# Design review: a minibinder against a Tumebacillus metal ABC transporter ATPase

The binder covered a largely hydrophobic surface on the metal ABC transporter ATPase from Tumebacillus. This surface was formed by the target's N-terminal helix, the neighboring strands and a helical stretch nearer the C-terminus, with several charged side chains among the nonpolar ones. The target sequence may represent a single domain of the protein. All structures and outcomes here were computed, and none was measured.

Target sequence: MFPFLIGRRVYSMMKKYQIEILNHQPGRIELYSPMWKDSDEMSELLTQFDKEPGLHNIAFAKREGTLQISFDEALTKDYARLEQWMQRLEQFGRNR

Starting binder: SFEEELEAKLSPEGKELLREMREIFARGVRRVEEEGGEAPIFESFDAMEELGEKIAEADLTKEEKEILAMIYFDYLVPFLARVQAVERQ

This is the structural model for those sequences.
């Protein structure tokens, strides 16, 4: 089952990009990274997710480096899509 | 709650696997808080991955496997948040 490997991968990415979970609750998460401050690259990456089913809102405060994501709690049942998202994020990090 | 609604849909075997999942995360959080270092983190990931193989092999419906995976993500985020909080100390 694909999702049981994702925790290790997420942890690795959070360490690499200094991503912090500022707040979390069902259907909502707030993230921070000092690497996201004033990042046009981050803004462009986020446009790739604008039309993803189950993502209700993505709010990026570029100056602060904070990201708020609202999502359908059932979002994670689509394992193939989650793997595609992880691959895109991992490739984005490799190219930088 | 959404989790209670999902749990109600599980067979007895599915409920037992959910109990194992809760135990893995609860133990992981306790160890991260008390021991520090990376060993509790990686051992928790190892246990989660082993549980995933057990769920994949279990006699469960597709819906039940999806339910367990959704609940897994509900526990993963608080676990990672605790890991980060300890690491910042």
């Amino acid at each position: 089952m694909f999702p049981f490997l994702i925790g290790r991968r997420v942890y690795s990415m959070m360490k690499k990009y200094q991503i912090e979970i500022l707040n979390h609750q069902p259907g909502r998460i707030e993230l921070y990274s000092p690497m996201w401050k004033d990042s046009d690259e981050m803004s462009e990456l986020l446009t790739q997710f604008d039309k993803e089913p189950g993502l209700h809102n993505i709010a990026f405060a570029k100056r602060e480096g904070t990201l708020q994501i609202s999502f359908d709690e059932a979002l994670t049942k689509d394992y193939a899509r989650l793997e595609q998202w992880m691959q895109r994020l991992e490739q984005f990090g490799r190219n930088r | 709650s959404f989790e209670e609604e999902l749990e109600a849909k599980l067979s007895p075997e599915g409920k037992e696997l959910l109990r194992e999942m809760r135990e893995i995360f609860a133990r992981g959080v306790r160890r991260v808080e008390e021991e520090g270092g990376e060993a509790p983190i990686f051992e928790s990931f190892d246990a989660m991955e082993e549980l995933g193989e057990k769920i994949a092999e279990a006699d469960l419906t597709k819906e039940e496997k999806e339910i367990l995976a959704m609940i897994y993500f509900d526990y993963l985020v608080p676990f990672l948040a605790r890991v980060q909080a300890v690491e910042r100390q």

Binder helix 3 lay along target Phe4, Gly7, Arg8 and Tyr11. Helix 4 ran from target Lys77 and Tyr79, past His24, to Met14 and Glu20, while helix 1 touched target Glu73. Each variant was built on and compared with the parent sequence, meaning the best design at that point.

## I55V and E66R

Binder Ile55, in helix 3, rested against target Met1 and Phe4, and Glu66, in helix 4, lay against target Lys77. By prediction, the I55V and E66R variant would presumably bind more weakly than the parent sequence, and it was set aside.

The shorter Val55 only grazed its former partners, although binder Leu51 now reached target Phe4. Arg66 moved over to target Tyr79. Looser hydrophobic packing and a positive charge near target Lys77 were both plausible costs.

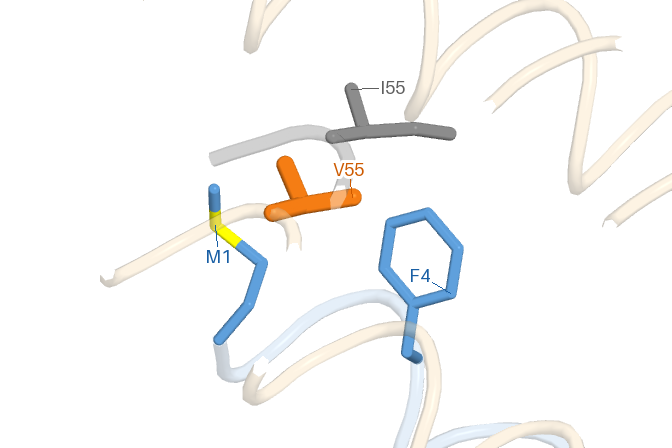
I55V beside target Met1 and Phe4, with the old side chain in gray, the new one in orange and target residues in blue. Each close-up shows one of several predicted models, with close polar atoms joined by dashes; the text goes by what most predictions agree on, which may be fewer bonds.

## E49K and Y72R

Binder Glu49, in helix 3, touched target Leu5 and formed a salt bridge with Arg8. Tyr72, in helix 4, covered target Pro3 and Phe4. With E49K and Y72R, the direction of predicted binding was sharply downward, and neither edit was kept.

Lys49 contacted target Phe4 and Leu5, but the salt bridge was gone. Arg72 kept the tyrosine's neighbors, while binder Ile55 lost its contacts. The pair probably suffered from setting one positive charge near target Arg8 and another on a nonpolar patch.

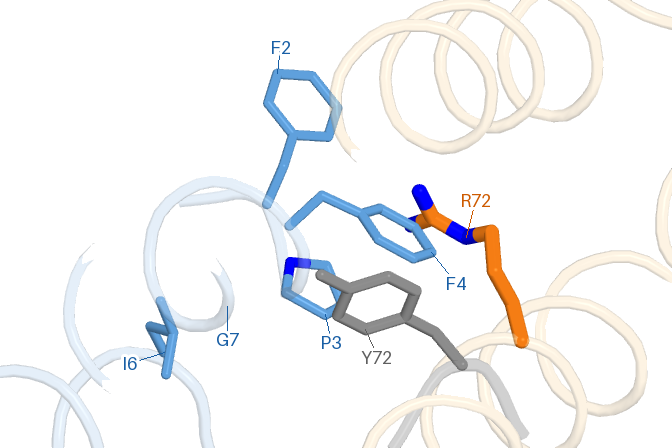
Y72R among target Phe2, Pro3, Phe4, Ile6 and Gly7.

## F45Y and Q84Y

Binder Phe45, in helix 3, sat against target Gly7, Arg8 and Tyr11. Gln84, in helix 4, touched target Met14 and Glu20 and hydrogen-bonded to the backbone of Ile19 and Ile21. Placed in the parent sequence, F45Y and Q84Y seemed highly unfavorable to predicted binding and were dropped.

The binder could not be placed reliably on the target, so no contacts were available to explain the loss.

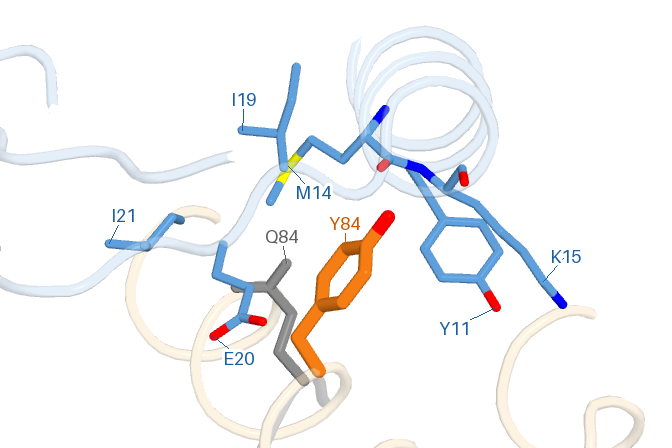
Q84Y with target Tyr11, Met14, Lys15, Ile19, Glu20 and Ile21.

## I41S and P78L

Binder Ile41, in helix 3, leaned on target Tyr11, and Pro78, in helix 4, on target His24. The model indicated that I41S and P78L weakened the interface, so the parent sequence stood.

Ser41 found no lasting partner, and Leu78 only brushed target His24. Contacts also shifted farther away, with binder Ile55 and Lys65 leaving target Met1. Serine was probably too small to cover the tyrosine ring, and replacing proline may have changed how helix 4 lay.

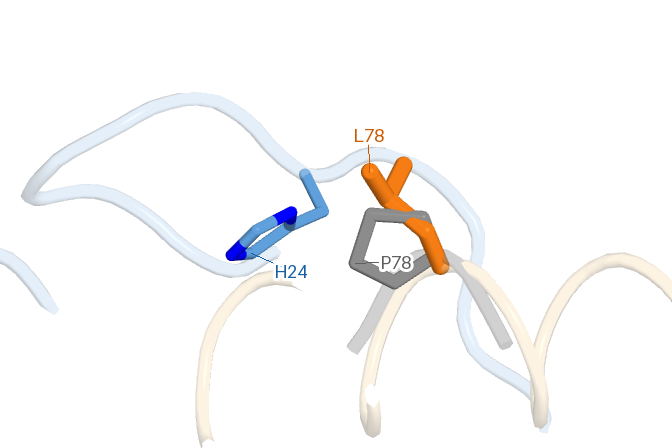
P78L next to target His24.

## E66R and L80V

Binder Glu66 contacted target Lys77, while Leu80, farther along helix 4, nestled among target Val10, Tyr11 and Met14. In the presence of E66R and L80V, modelled binding appeared greatly diminished, and the variant was discarded.

Val80 touched target Met14 and Ile21 but no longer Val10 or Tyr11. Arg66 made only glancing contacts, and binder Lys65 lost its backbone hydrogen bond to target Tyr79. Valine probably lacked the reach to fill the leucine's site, though E66R, now present in two weaker variants, may have shared the blame.

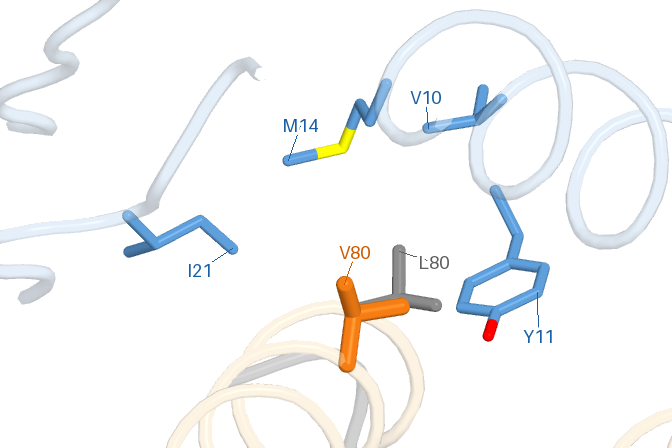
L80V among target Val10, Tyr11, Met14 and Ile21.

## F2K and F45I

Binder Phe2, in helix 1, lay against target Glu73, and Phe45 spanned target Gly7, Arg8 and Tyr11. Set against the parent sequence, the F2K and F45I variant was predicted to bind more weakly and was not retained.

Lys2 formed a salt bridge with target Glu73, and binder Glu38 formed one with target Lys15. However, Ile45 missed target Gly7, and binder Leu80 slipped off target Val10. Glycine leaves a shallow hollow on a helix, which a flat ring may have covered better than a branched side chain.

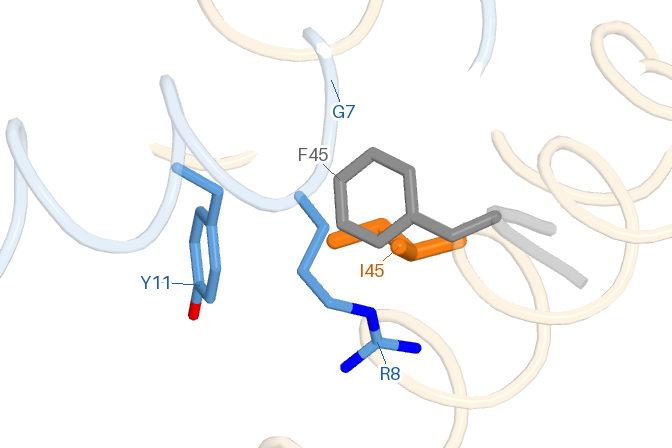
F45I against target Gly7, Arg8 and Tyr11.

## F45Y and G52Q

Binder Phe45 covered the surface around target Gly7, and Gly52, also in helix 3, scarcely met target Met1 and Phe4. The F45Y and G52Q variant was expected to show much weaker binding than the parent sequence, which stayed in place.

Tyr45 kept the ring's contacts and hydrogen-bonded to the backbone of target Gly7. Gln52 touched target Phe2 and Phe4, bonding to the latter's backbone. Meanwhile, binder Ile55 and Lys65 left target Met1, and Phe73 left target Pro3. The added bulk may have disturbed more packing than the hydrogen bonds repaid.

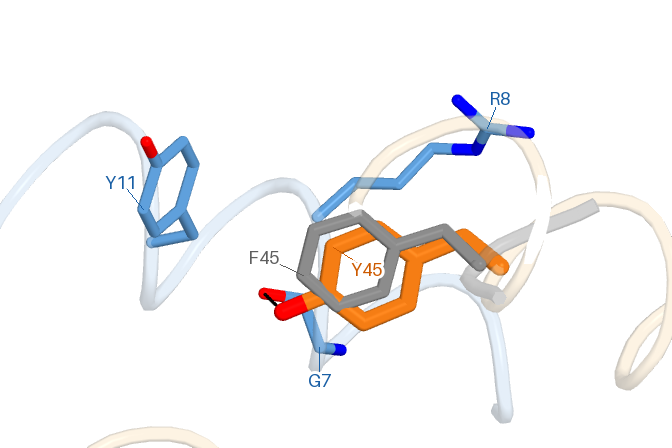
F45Y against target Gly7, Arg8 and Tyr11.

## F2R and A69V

Binder Phe2 touched target Glu73, and the small Ala69, in helix 4, touched target Tyr79. With F2R and A69V, the direction of predicted binding was upward, and this variant became the parent sequence.

Arg2 engaged target Glu73 through packing, a salt bridge and a hydrogen bond to its backbone. Val69 kept target Tyr79 and also reached Pro3, though binder Lys65 lost target Met1. Either the charge pairing or the filling of a small hydrophobic gap could have produced the gain.

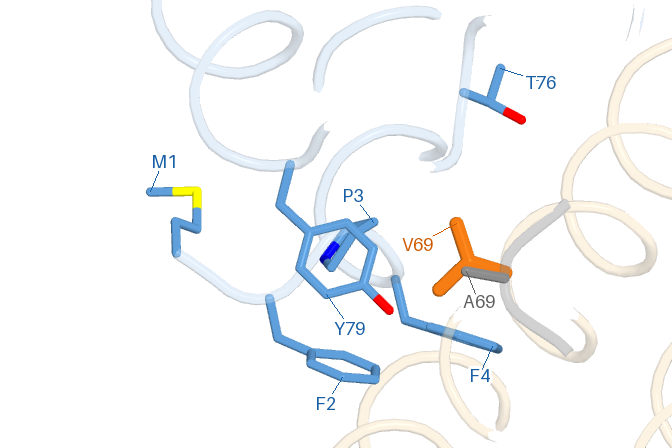
A69V with target Pro3, Thr76, Tyr79 and neighboring residues.

## R2F and Y72F

Binder Arg2 was paired with target Glu73. In this parent sequence, binder Tyr72 rested on target Phe4 and hydrogen-bonded to the backbone of Phe4 and Gly7. It seemed that R2F and Y72F were unfavorable to computed binding, and they were not carried forward.

Binder Phe2 hardly reached target Glu73. Phe72 stayed on target Phe4 but, lacking a hydroxyl, gave up the hydrogen bonds. Lost polar contacts at either site could have explained the decline.

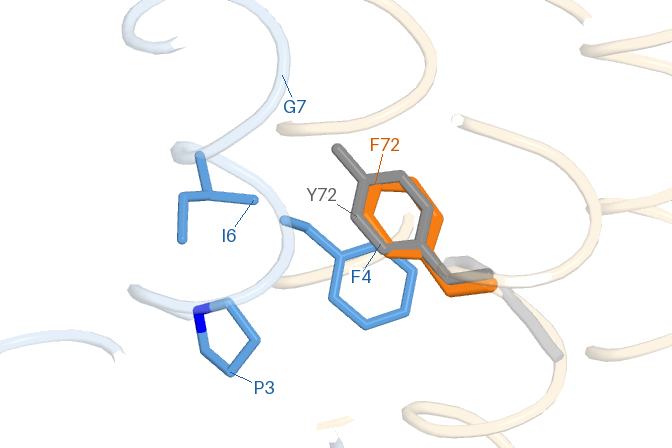
Y72F beside target Pro3, Phe4, Ile6 and Gly7.

## R2F and D74E

Binder Arg2 held its salt bridge to target Glu73, whereas Asp74, in helix 4, had no consistent partner on the target. According to the model, R2F and D74E left the interface about as strong as before, and the parent sequence was unchanged.

Binder Phe2 lay against target Glu73, Glu74 brought its negative charge near that same residue, and Ala56 picked up target Met1. The result suggested that Arg2 was dispensable. That pointed indirectly to A69V for the earlier gain and to Y72F for the subsequent loss.

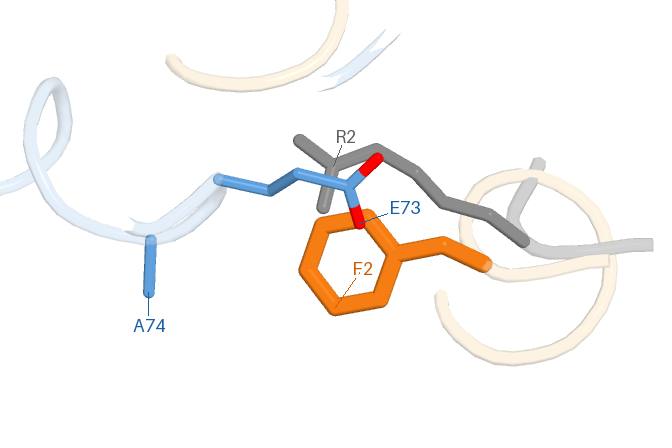
R2F near target Glu73 and Ala74.

## E38L and E49D

In helix 3, binder Glu38 hydrogen-bonded to target Tyr11, and Glu49 touched target Leu5 while pairing with Arg8. With E38L and E49D present, predicted binding appeared diminished, and both were dropped.

Leu38 could not form the hydrogen bond and only skimmed target Tyr11. Asp49 preserved the glutamate's contacts, yet binder Tyr72 lost its bond to target Gly7 and Leu80 lost target Val10. The missing bond to the tyrosine may have mattered, or the shorter acid may have pulled the binder out of position.

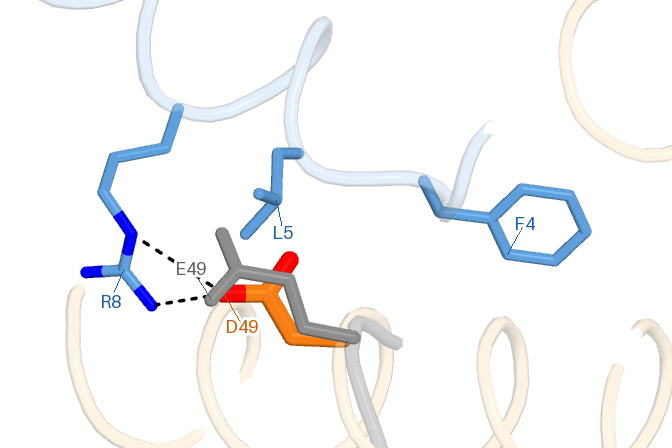
E49D with target Phe4, Leu5 and Arg8.

## R2F and E66D

Binder Arg2 engaged target Glu73, and Glu66 lay against target Lys77 with a backbone hydrogen bond to Tyr79. Compared with the parent sequence, the R2F and E66D variant was predicted to bind more tightly. It became the new parent sequence, retaining Val69 and restoring the original Phe2.

Asp66 stayed on target Lys77 and hydrogen-bonded to Tyr79. Binder Phe2 made only faint contact with target Glu73, Asp74 drew close to that like charge, and Ala56 gained target Met1. Since neither earlier variant with R2F had improved, a better fit of the short acid was the likelier cause, although E66D was never tested alone.

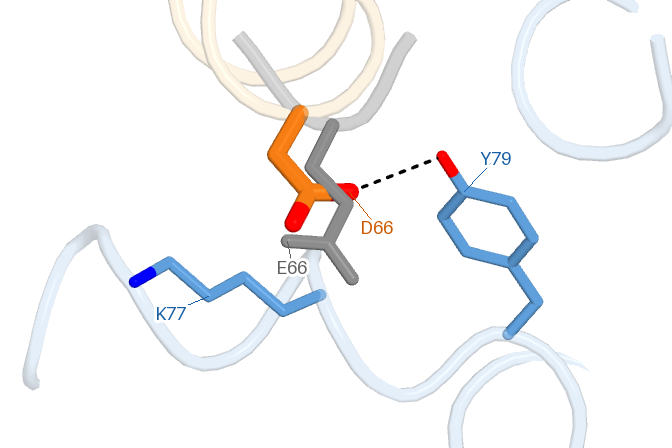
E66D beside target Lys77 and Tyr79.

## K65R and P78A

In helix 4 of this parent sequence, binder Lys65 rested on target Met1 and Pro78 on target His24. The K65R and P78A variant was expected to show weaker binding and was set aside.

Arg65 and Ala78 each kept only marginal contact with those partners, and binder Tyr72 lost its hydrogen bond to target Gly7. Looser packing at either site was a plausible cause, and separating binder Asp74 from target Glu73 did not make up for it.

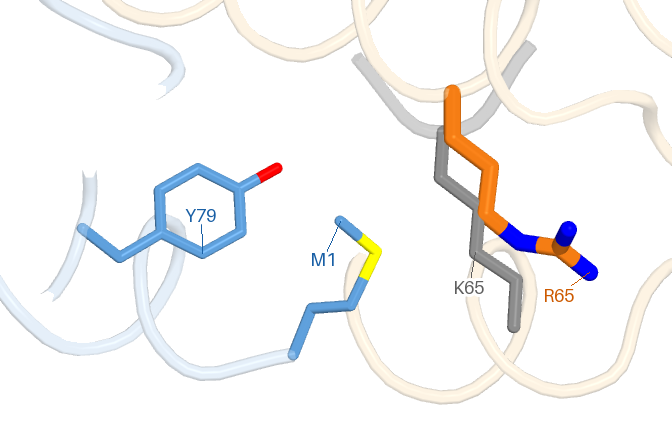
K65R near target Met1 and Tyr79.

## M48I and D66Y

Binder Met48, in helix 3, lightly brushed target Phe4, while Asp66 engaged target Lys77 and Tyr79. For M48I and D66Y, computed binding moved steeply downward, and the parent sequence stood.

Ile48 settled onto target Phe4, but Tyr66 contacted a different patch, target Glu83 and Met86. Binder Val69 lost target Tyr79, and Phe73 lost target Thr76. The large ring probably could not fit where aspartate had been and displaced helix 4.

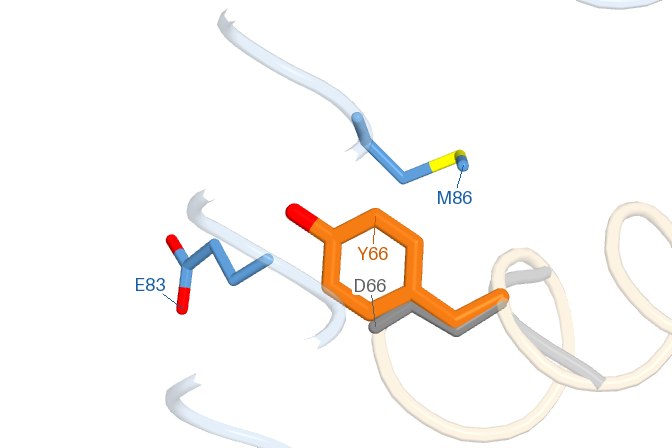
D66Y with target Glu83 and Met86, the old binder superimposed on the new pose.

## Q84F and E87Q

Binder Gln84 touched target Met14 and Glu20 and bonded to the backbone of Ile19 and Ile21. Glu87, near the end of helix 4, hydrogen-bonded to target Tyr11 and formed a salt bridge with Lys15. In the parent sequence, Q84F and E87Q seemed largely inconsequential for predicted binding, and they were not adopted.

Phe84 lay against target Tyr11, Met14 and Lys15, while Gln87 kept the hydrogen bond without the salt bridge. New aromatic packing may have offset the lost polar contacts, or those contacts may have contributed little.

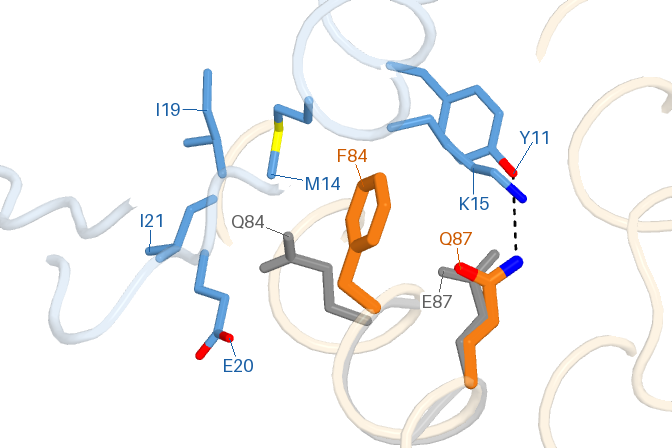
Q84F and E87Q with target Tyr11, Met14, Lys15, Ile19, Glu20 and Ile21.

## I41E and D66P

Binder Ile41 covered part of target Tyr11, and Asp66 held target Lys77 and Tyr79. The model indicated that I41E and D66P severely weakened the interface, so neither was kept.

Glu41 still touched target Tyr11 and now hydrogen-bonded to it, while binder Glu38 lost its own bond there. Pro66 had no stable contact with the target, and binder Phe73 left target Thr76. Proline removed the acid's interactions and, lacking a backbone amide hydrogen, may also have distorted helix 4.

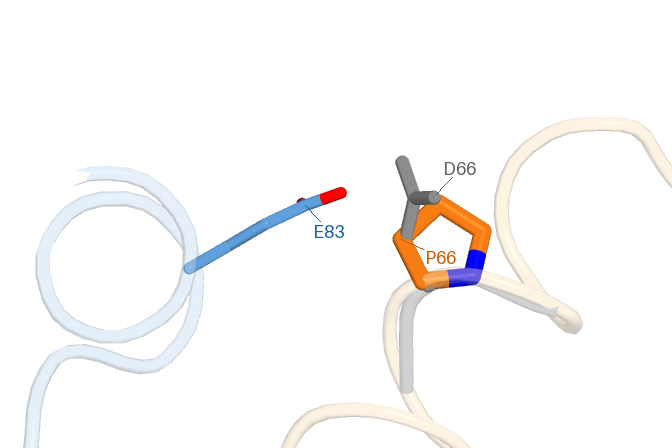
D66P with target Glu83, the old binder superimposed on the new pose.

## F45W and P78S

Binder Phe45 lay across target Gly7, Arg8 and Tyr11, and Pro78 met target His24. In the presence of F45W and P78S, modelled binding appeared much reduced, and the variant was discarded.

Trp45 kept the same neighbors, and Ser78 hydrogen-bonded to target His24. Binder Phe2 and Leu51 gained contacts, but Phe42 lost target Tyr11, and Ile55 and Ala56 lost target Met1. The larger ring may have shifted helix 3, though the loss of proline could also have contributed.

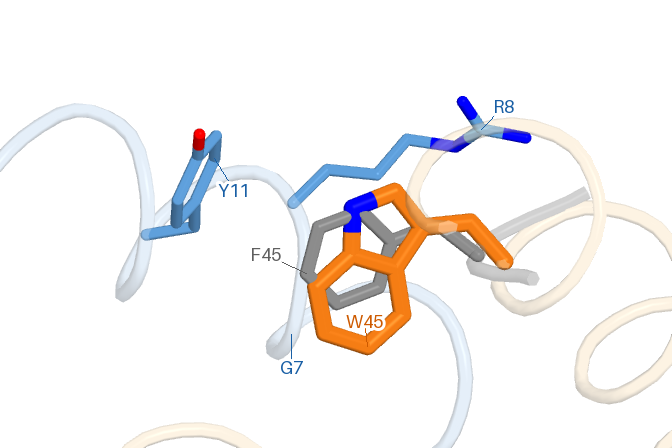
F45W against target Gly7, Arg8 and Tyr11.

## The final design: E66D and A69V

The best design differed from the start by E66D and A69V, since position 2 had returned to phenylalanine. It was predicted to bind better than the starting binder, and its interface was modelled with confidence.

Final sequence: SFEEELEAKLSPEGKELLREMREIFARGVRRVEEEGGEAPIFESFDAMEELGEKIAEADLTKEEKDILVMIYFDYLVPFLARVQAVERQ

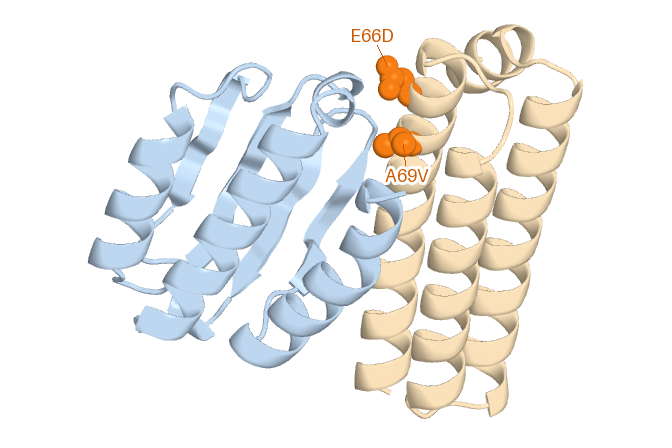
The whole final complex, with the target in pale blue, the binder in pale orange and the E66D and A69V side chains as orange spheres.

## What the predictions favored

Because edits came in pairs, the preferences at single positions remained inferences. The predictions favored a closely fitted hydrophobic center, with binder Phe45 over target Gly7, Leu80 among target Val10, Tyr11 and Met14, Ile41 on target Tyr11, and Ile55 on target Met1 and Phe4. Binder Phe42 and Phe73 also packed against the target but were never varied. Near target Tyr79, the preferred combination was a short acid at binder position 66 and a small branched hydrophobic residue at 69.

The favored polar contacts were binder Glu49 with target Arg8, Glu38 with target Tyr11, and the Tyr72 hydroxyl with the target backbone. Binder positions 2, 74, 84 and 87 appeared more tolerant of change.

The predictions argued against replacing binder Phe45 with tyrosine, isoleucine or tryptophan, replacing Pro78 with leucine, alanine or serine, or putting arginine, tyrosine or proline at 66. They also disfavored variants with positive charges at 49 and 72 or shorter side chains at 41, 55 and 80. New hydrogen bonds and salt bridges repeatedly failed to rescue variants that had lost hydrophobic packing, so the predictions favored keeping that packing intact.